A single arginine stands at the edge of a threonine-rich sheet on our target, the proteinase inhibitor I42 chagasin domain-containing protein from Rhodocyclales. Our binder is a nanobody, numbered sequentially along its chain. Every structure here is computed, and every change in binding comes from a model's assessment of the interface, with nothing measured.

Target: MAMKRWFVVLGLASLLNGCAPSLFPVEMPVTASLSDSGGTASLIPYQPLVVRLPTNPSTGYVWSYTVTGDDVLRLDTVTGEAPAPDGMVGVPGLEVWSFRAQGTGRAVLTYIYARPWEKNTLPAKIFTLTVVVSPAR

Starting nanobody: QVQLVESGGGLVQSGDSLRLSCTASGRLSDFVSFGWYRQAPGKRRELVADIRYNGNTNYADSVKGRFTISRDNTKDTVYLQMNSLKPEDTAVYYCNALSMRNLKQYWGKGTQVTVSS

Modelled complex:
Amino acid sequence: MAMKRWFVVLGLASLLNGCAPSLFPVEMPVTASLSDSGGTASLIPYQPLVVRLPTNPSTGYVWSYTVTGDDVLRLDTVTGEAPAPDGMVGVPGLEVWSFRAQGTGRAVLTYIYARPWEKNTLPAKIFTLTVVVSPAR
Amino acid sequence: QVQLVESGGGLVQSGDSLRLSCTASGRLSDFVSFGWYRQAPGKRRELVADIRYNGNTNYADSVKGRFTISRDNTKDTVYLQMNSLKPEDTAVYYCNALSMRNLKQYWGKGTQVTVSS
Repeated sequence: MAMKRWFVVLGLASLLNGCAPSLFPVEMPVTASLSDSGGTASLIPYQPLVVRLPTNPSTGYVWSYTVTGDDVLRLDTVTGEAPAPDGMVGVPGLEVWSFRAQGTGRAVLTYIYARPWEKNTLPAKIFTLTVVVSPAR
Repeated sequence: QVQLVESGGGLVQSGDSLRLSCTASGRLSDFVSFGWYRQAPGKRRELVADIRYNGNTNYADSVKGRFTISRDNTKDTVYLQMNSLKPEDTAVYYCNALSMRNLKQYWGKGTQVTVSS
């Protein structure tokens, strides 16, 4: 009944050692920019991937993307950062694309930078990134 | 309207080599990338290797050092040279192409590779 409560506490402490407060890990985002094109990003499940791409909307060029390979990325948000206001002379802003890893596997993230009305031209820029999502250690 | 035709699959012994070919009905220069994928029974389709418009290549860890992807623009053909084949490489192999113009994917019908011990 109550006379062995301290032994029960010791037993619970042993179980809690196996369940030490494992706060969900706050994994730093993996970031990529144009200079990372052709490279590889290594993620664990639920880790963010942030892709920062230069854009100048006044030129009519827009980024379009696709993911090939395994279904390991989910797009969360796309946000813009305006260029510095003091110049306004062709200084590009940034598009910031935030993805989240899901599952495990290998995928390729591909972007093209093009004007939608120029249907028979090659894109002005291409960005590719291999994404490998592996189980957490 | 883009057609991809794979060939070169077959039944081989462990340690053997095979070369897969994928011929496109259009020019290879119209594509961001070509990839080889494989699907074993009961498994998800996985990316094995890709070759990009600028010549860069990437390989799954399980095939790195054994497989080589290449292309010949004069024949509009992409190759997968598979050396030191293992039973674990047994799968249907699919060619994939990614259009530069609209990022549309095109797939071949696949070619069977079977590696017995």

That arginine, Arg106, forms a salt bridge with the nanobody's Asp61, while the binder's CDR3 loop lies across the target's strands and reaches a neighboring loop. All mutations are in the binder, and each variant is made from the running best and compared with it.

Problem: In CDR2, Tyr53 rests on target Ile126, and in CDR3, Gln105 rests on target Thr68. Is Y53L/Q105H predicted to be beneficial, detrimental or neutral?

Solution: Strongly detrimental. The model finds no convincing way to dock it. Leucine may cover Ile126 less well than a ring does, but the histidine could also be responsible.

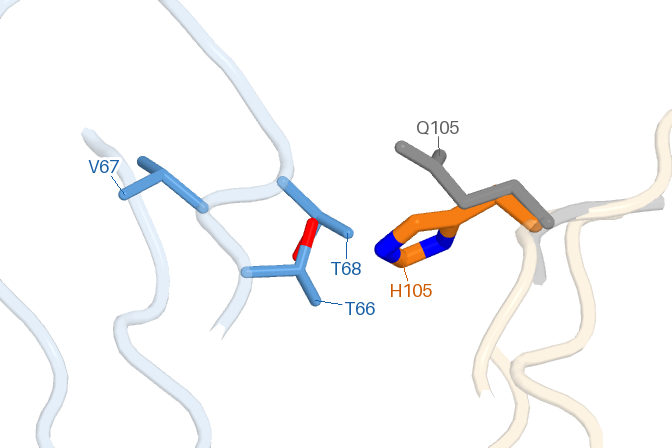
Q105H overlaid on the earlier pose near target Thr66, Val67 and Thr68, with the old side chain gray, the new one orange and the target blue. Throughout, dashed lines are the polar contacts of just the one model drawn; the text goes by what most predictions agree on, which may be fewer bonds.

Problem: Y53S/N58I changes the same tyrosine along with CDR2's Asn58, which hydrogen-bonds to target Arg106 and leans on Thr130. Does it weaken predicted binding?

Solution: Yes, greatly, leaving no reliable pose. Serine offers little nonpolar surface, and isoleucine's side chain cannot hydrogen-bond, so either could matter.

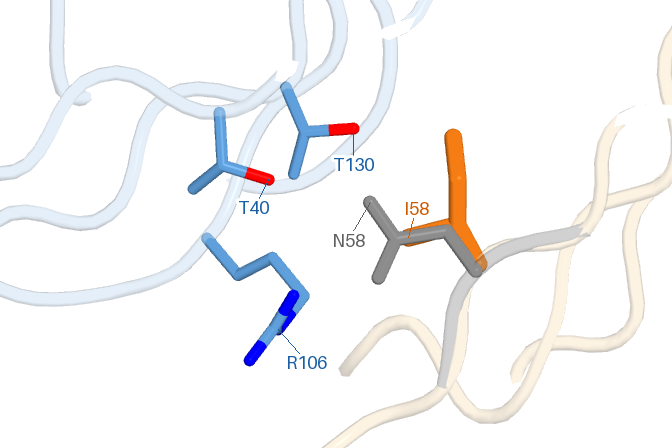
N58I overlaid on the earlier pose near target Arg106 and Thr130.

Problem: Val32 in CDR1 touches target Thr110, while Asn54 in CDR2 has no steady partner. How does V32I/N54E change predicted affinity?

Solution: It probably raises it, and this becomes the running best. Ile32 keeps Thr110 and also reaches target Ile126, while Glu54 only grazes target Ser37, Gly38 and Thr128. The added nonpolar contact is a plausible cause, though the two mutations are not separated.

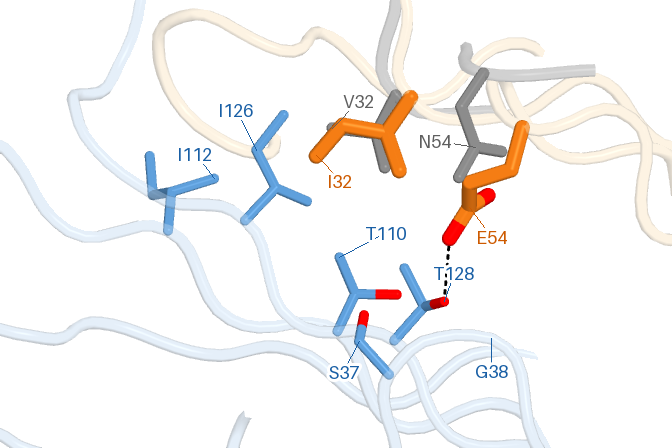
V32I/N54E near target Ser37, Gly38, Thr110, Ile126 and Thr128.

Problem: Ile32 now spans target Thr110 and Ile126, and CDR3's Asn102 brushes target Ile112. Which label does the model give I32V/N102G: beneficial, detrimental or neutral?

Solution: Detrimental, by a wide margin. Val32 now meets target Val62, Gly102 makes a backbone hydrogen bond with target Tyr65, and binder Arg101 loses its bond to the target's Asn120 backbone. The binder appears to have shifted, perhaps because it has a shorter anchor and a more flexible loop at once.

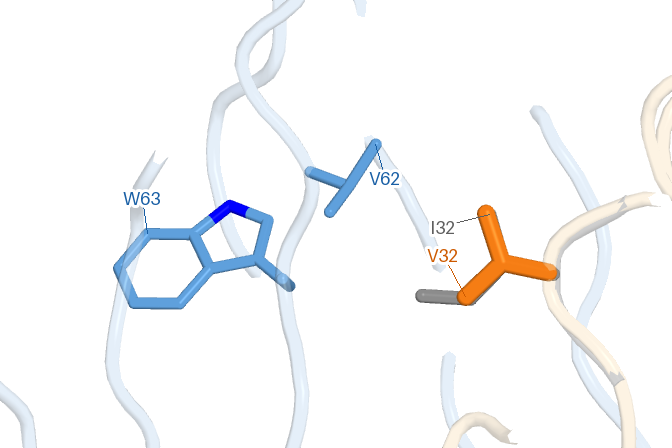
I32V near target Val62 and Trp63, with the old binder overlaid on the new pose.

Problem: The backbone of CDR2's Tyr59 bonds to target Arg106, and CDR3's Leu98 sits on target Thr66 and Thr110. Is Y59S/L98F expected to weaken binding?

Solution: Yes, severely, and no dependable complex emerges. Serine could still make the backbone bond, so crowding by phenylalanine is one suspect, although Tyr59 may also support the binder's own fold.

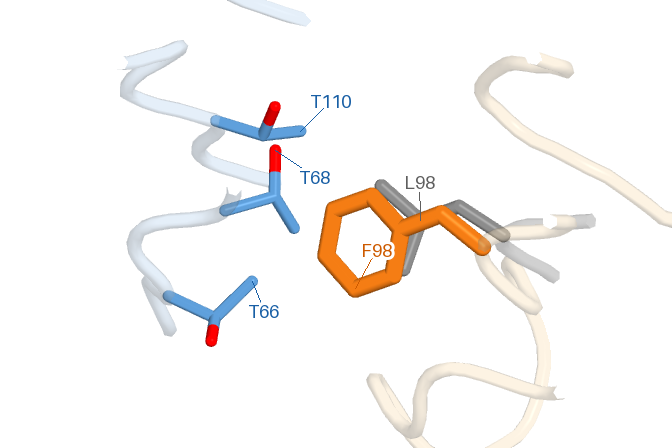
L98F near target Thr66, Thr68 and Thr110.

Problem: Tyr53 still covers target Ile126, and Glu54 skims target Ser37, Gly38 and Thr128. What does Y53F/E54N do to predicted affinity?

Solution: It probably lowers it sharply, with docking left uncertain. The ring survives and Asn54 was present at the start, so the contacts do not explain a loss this large.

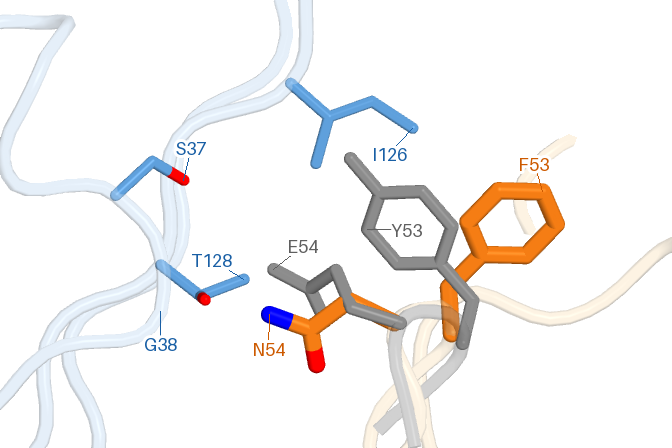
Y53F/E54N overlaid on the earlier pose near target Ser37, Gly38, Ile126 and Thr128.

Problem: I32T/D50T replaces the isoleucine on target Thr110 and Ile126, plus a CDR2 aspartate that just reaches target Val108. Is the forecast beneficial, detrimental or neutral?

Solution: Heavily detrimental, without a credible pose. Threonine is shorter and more polar than isoleucine and may suit Ile126 poorly, but losing Asp50 could contribute.

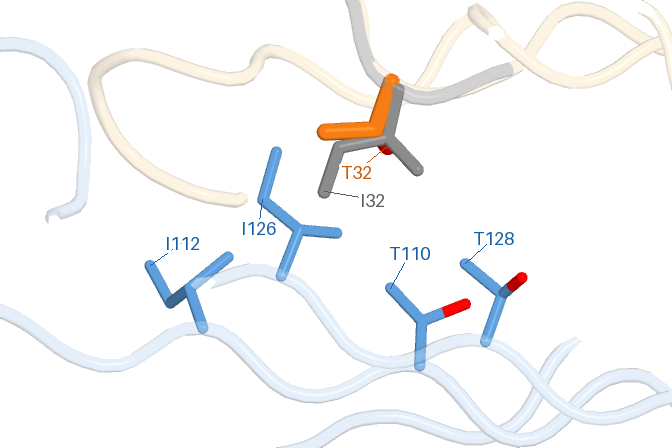
I32T overlaid on the earlier pose near target Thr110, Ile112 and Ile126.

Problem: CDR2's Arg52 lies along target Thr128 and hydrogen-bonds to Thr130, while Tyr53 meets target Ile126. Does R52L/Y53W weaken binding in the model?

Solution: No, it strengthens it, giving a new running best. Leu52 gives up the hydrogen bond but settles against target Val108, and Trp53 stays on Ile126. Together they likely bury more of the sheet's nonpolar surface.

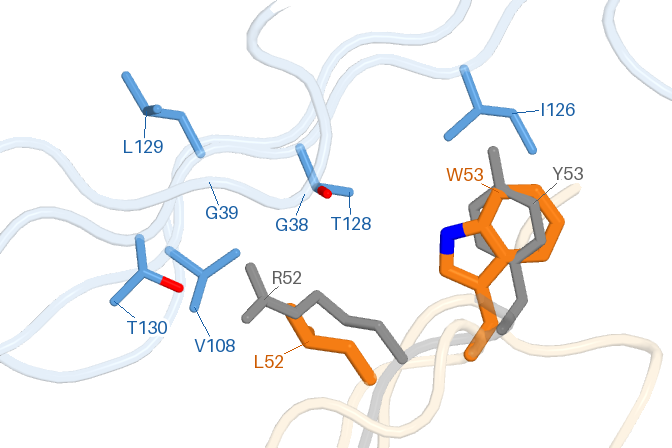
R52L/Y53W near target Val108, Ile126, Thr128 and Thr130.

Problem: In CDR3, Arg101 bonds to the backbone of target Asn120, and Asn102 hardly contacts target Ile112. How does R101F/N102G change expected affinity?

Solution: It probably raises it, and both mutations join the running best. Phe101 lies against target Asn120, Thr121 and Leu122, while Gly102 remains marginal. Elsewhere, binder Asn58 gains a hydrogen bond to target Thr130, and binder Gln105 leaves target Thr68. The ring's broad contact may outweigh the lost bond. N102G also appeared in a much poorer variant, so its partners evidently matter.

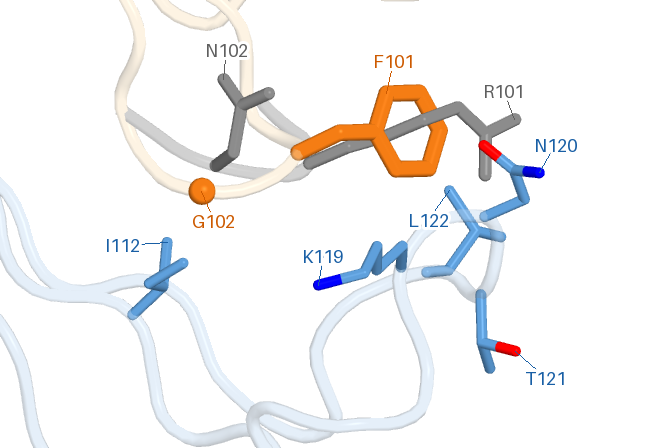
R101F/N102G near target Ile112, Asn120, Thr121 and Leu122.

Problem: Asn58 now bonds to and rests on target Thr130, and Leu98 covers target Thr66 and Thr110. Should the model call N58S/L98R beneficial, detrimental or neutral?

Solution: Very detrimental. Ser58 bonds to target Arg106 instead, and Arg98 retains only Thr66. Binder Glu54 gains a bond to target Ser37, but Asp61 loses its salt bridge. A long, charged side chain may fit badly where leucine met the threonines' methyl groups.

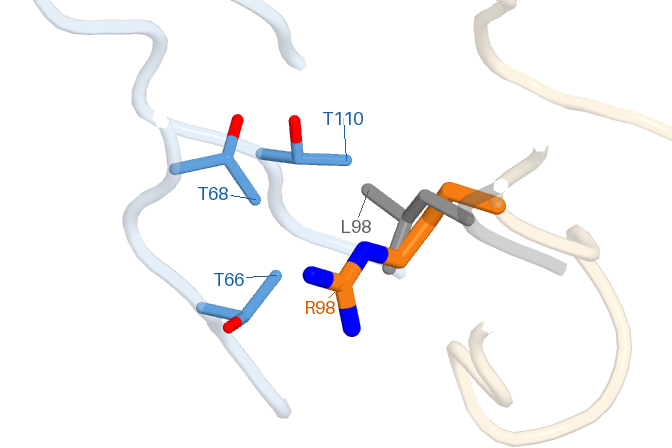
L98R near target Thr66, Thr68 and Thr110.

Problem: Trp53 lies on target Ile126, and Phe101 on target residues Asn120 to Leu122. Does W53E/F101Q weaken modelled binding?

Solution: Yes, by a lot. Glu53 finds no lasting partner, Gln101 keeps only Asn120, adding a bond to its backbone, and binder Glu54 loses a hydrogen bond to target Thr128. Polar side chains seem poor substitutes for rings against Ile126 and Leu122.

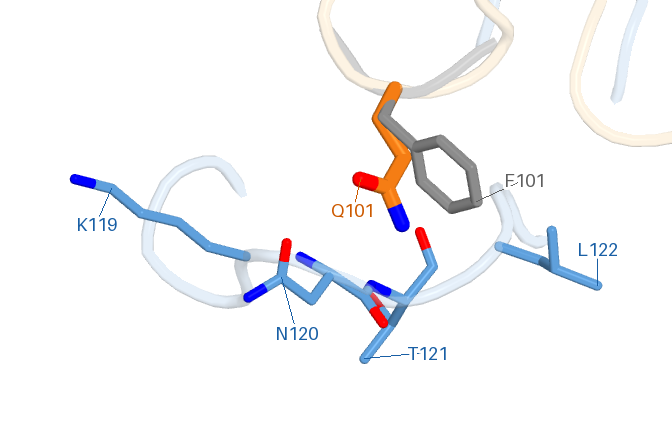
F101Q near target Asn120, Thr121 and Leu122.

Problem: CDR2's Asn56 bonds to the backbone of target Gly38, and Asn58 to target Thr130. How does N56S/N58R alter predicted affinity?

Solution: It probably lowers it. Ser56 loses contact, while Arg58 bonds to target Thr128 and Thr130. Binder Gln105 gains bonds to target Thr66 and Val67, and binder Tyr37 meets target Thr68. However, Tyr37 loses its bond to target Gly69, binder Leu47 leaves that glycine, and Leu52 leaves target Val108. The new bonds apparently do not repay the disturbed packing.

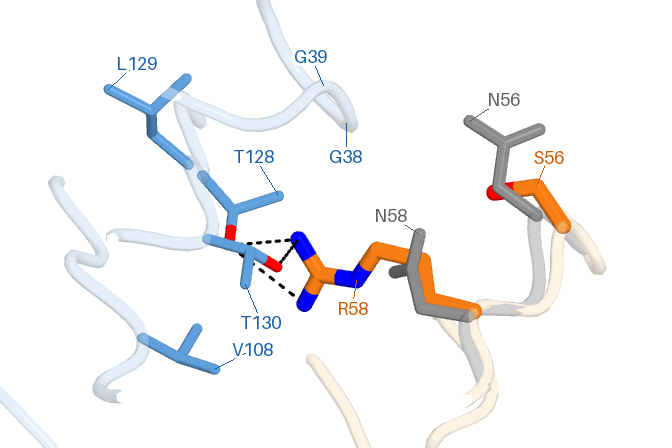
N56S/N58R near target Gly38, Thr128 and Thr130, with the old binder overlaid on the new pose.

Problem: Asp50 and Gly102 only brush target Val108 and Ile112, respectively. Is D50R/G102I computed to be beneficial, detrimental or neutral?

Solution: Markedly detrimental, with no trustworthy placement. Such faint contacts explain little, though charge reversal or added bulk could disturb the binder's loops.

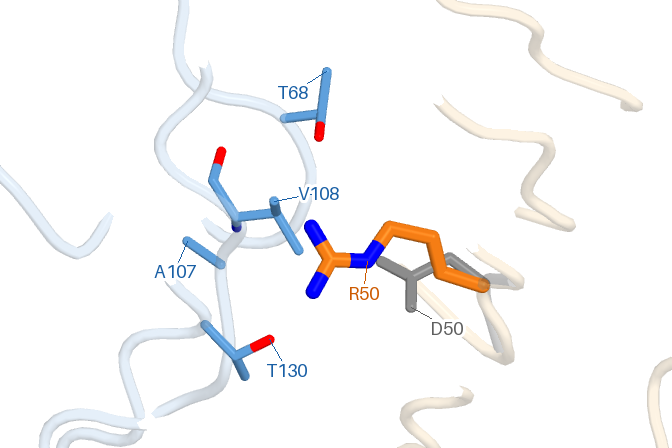
D50R overlaid on the earlier pose near target Thr68, Val108 and Thr130.

Problem: Phe101 holds the target loop around Leu122, and CDR3's Leu103 nestles against target Tyr65, Thr66 and Ile112. Would F101N/L103R weaken predicted binding?

Solution: Yes, drastically, and the model cannot settle on a complex. Two hydrophobic anchors turn polar together, which probably loosens CDR3's grip.

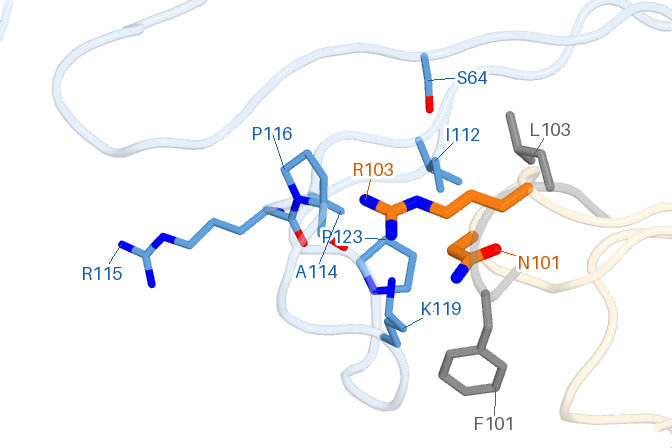
F101N/L103R overlaid on the earlier pose near target Ser64, Ile112, Lys119 and Pro123.

Problem: Glu54 bonds to target Thr128, and Leu103 remains on target Tyr65, Thr66 and Ile112. What happens to expected affinity with E54R/L103V?

Solution: It probably falls. Arg54 has no stable contact, and Val103 trades Tyr65 for target Ser64. Binder Gln105 regains target Thr68, but Ile32 loses target Ile126 and Asn58 its bond to target Thr130. Either the lost glutamate or the shorter anchor might nudge the binder out of position.

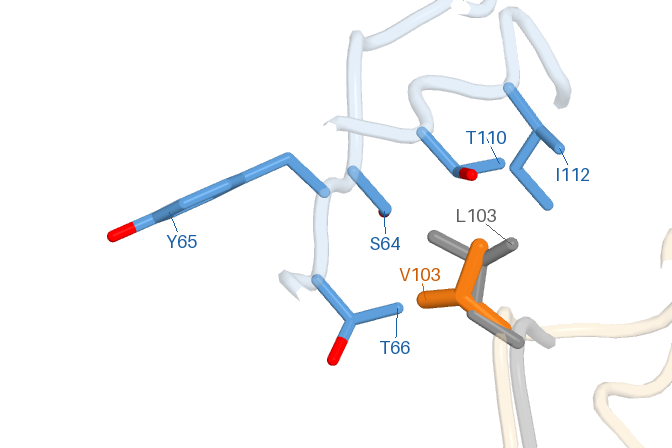
L103V near target Ser64, Tyr65, Thr66 and Ile112.

The best design overall carries V32I/R52L/Y53W/N54E/R101F/N102G. It has a confidently modelled interface and is predicted to bind far better than the start.

Final nanobody: QVQLVESGGGLVQSGDSLRLSCTASGRLSDFISFGWYRQAPGKRRELVADILWEGNTNYADSVKGRFTISRDNTKDTVYLQMNSLKPEDTAVYYCNALSMFGLKQYWGKGTQVTVSS

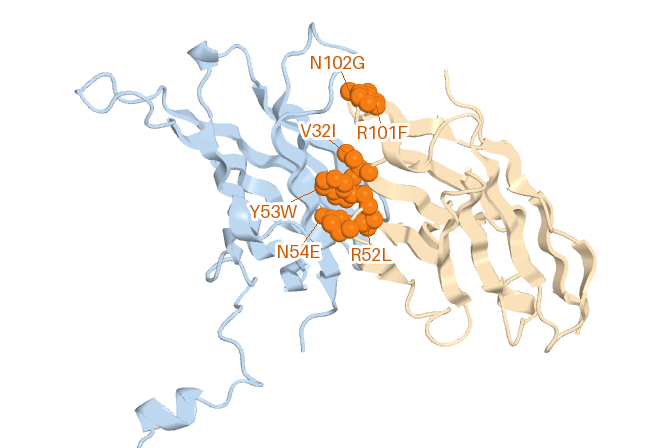
The final complex, with the target pale blue, the binder pale orange and side chains that differ from the start shown as orange spheres.

What does this target want? The predictions favor hydrophobic cover for its sheet: binder Ile32 and Trp53 on target Ile126, Leu52 on Val108 and Thr128, Leu98 on Thr66 and Thr110, and Leu103 on Tyr65, Thr66 and Ile112. On the target loop from Asn120 to Pro123, they favor the binder's aromatic Phe101 alongside Met100.

Around that core, they favor keeping the polar links: binder Glu54 to target Thr128, Asn56 to Gly38, Asn58 to Thr130, Tyr37 to Gly69, and Asp61 and the Tyr59 backbone to Arg106. They disfavor shrinking the hydrophobic anchors or making them polar, enlarging Leu98, and replacing Asp50 or Asn58. Because the mutations came in pairs, each preference for a single position remains an inference.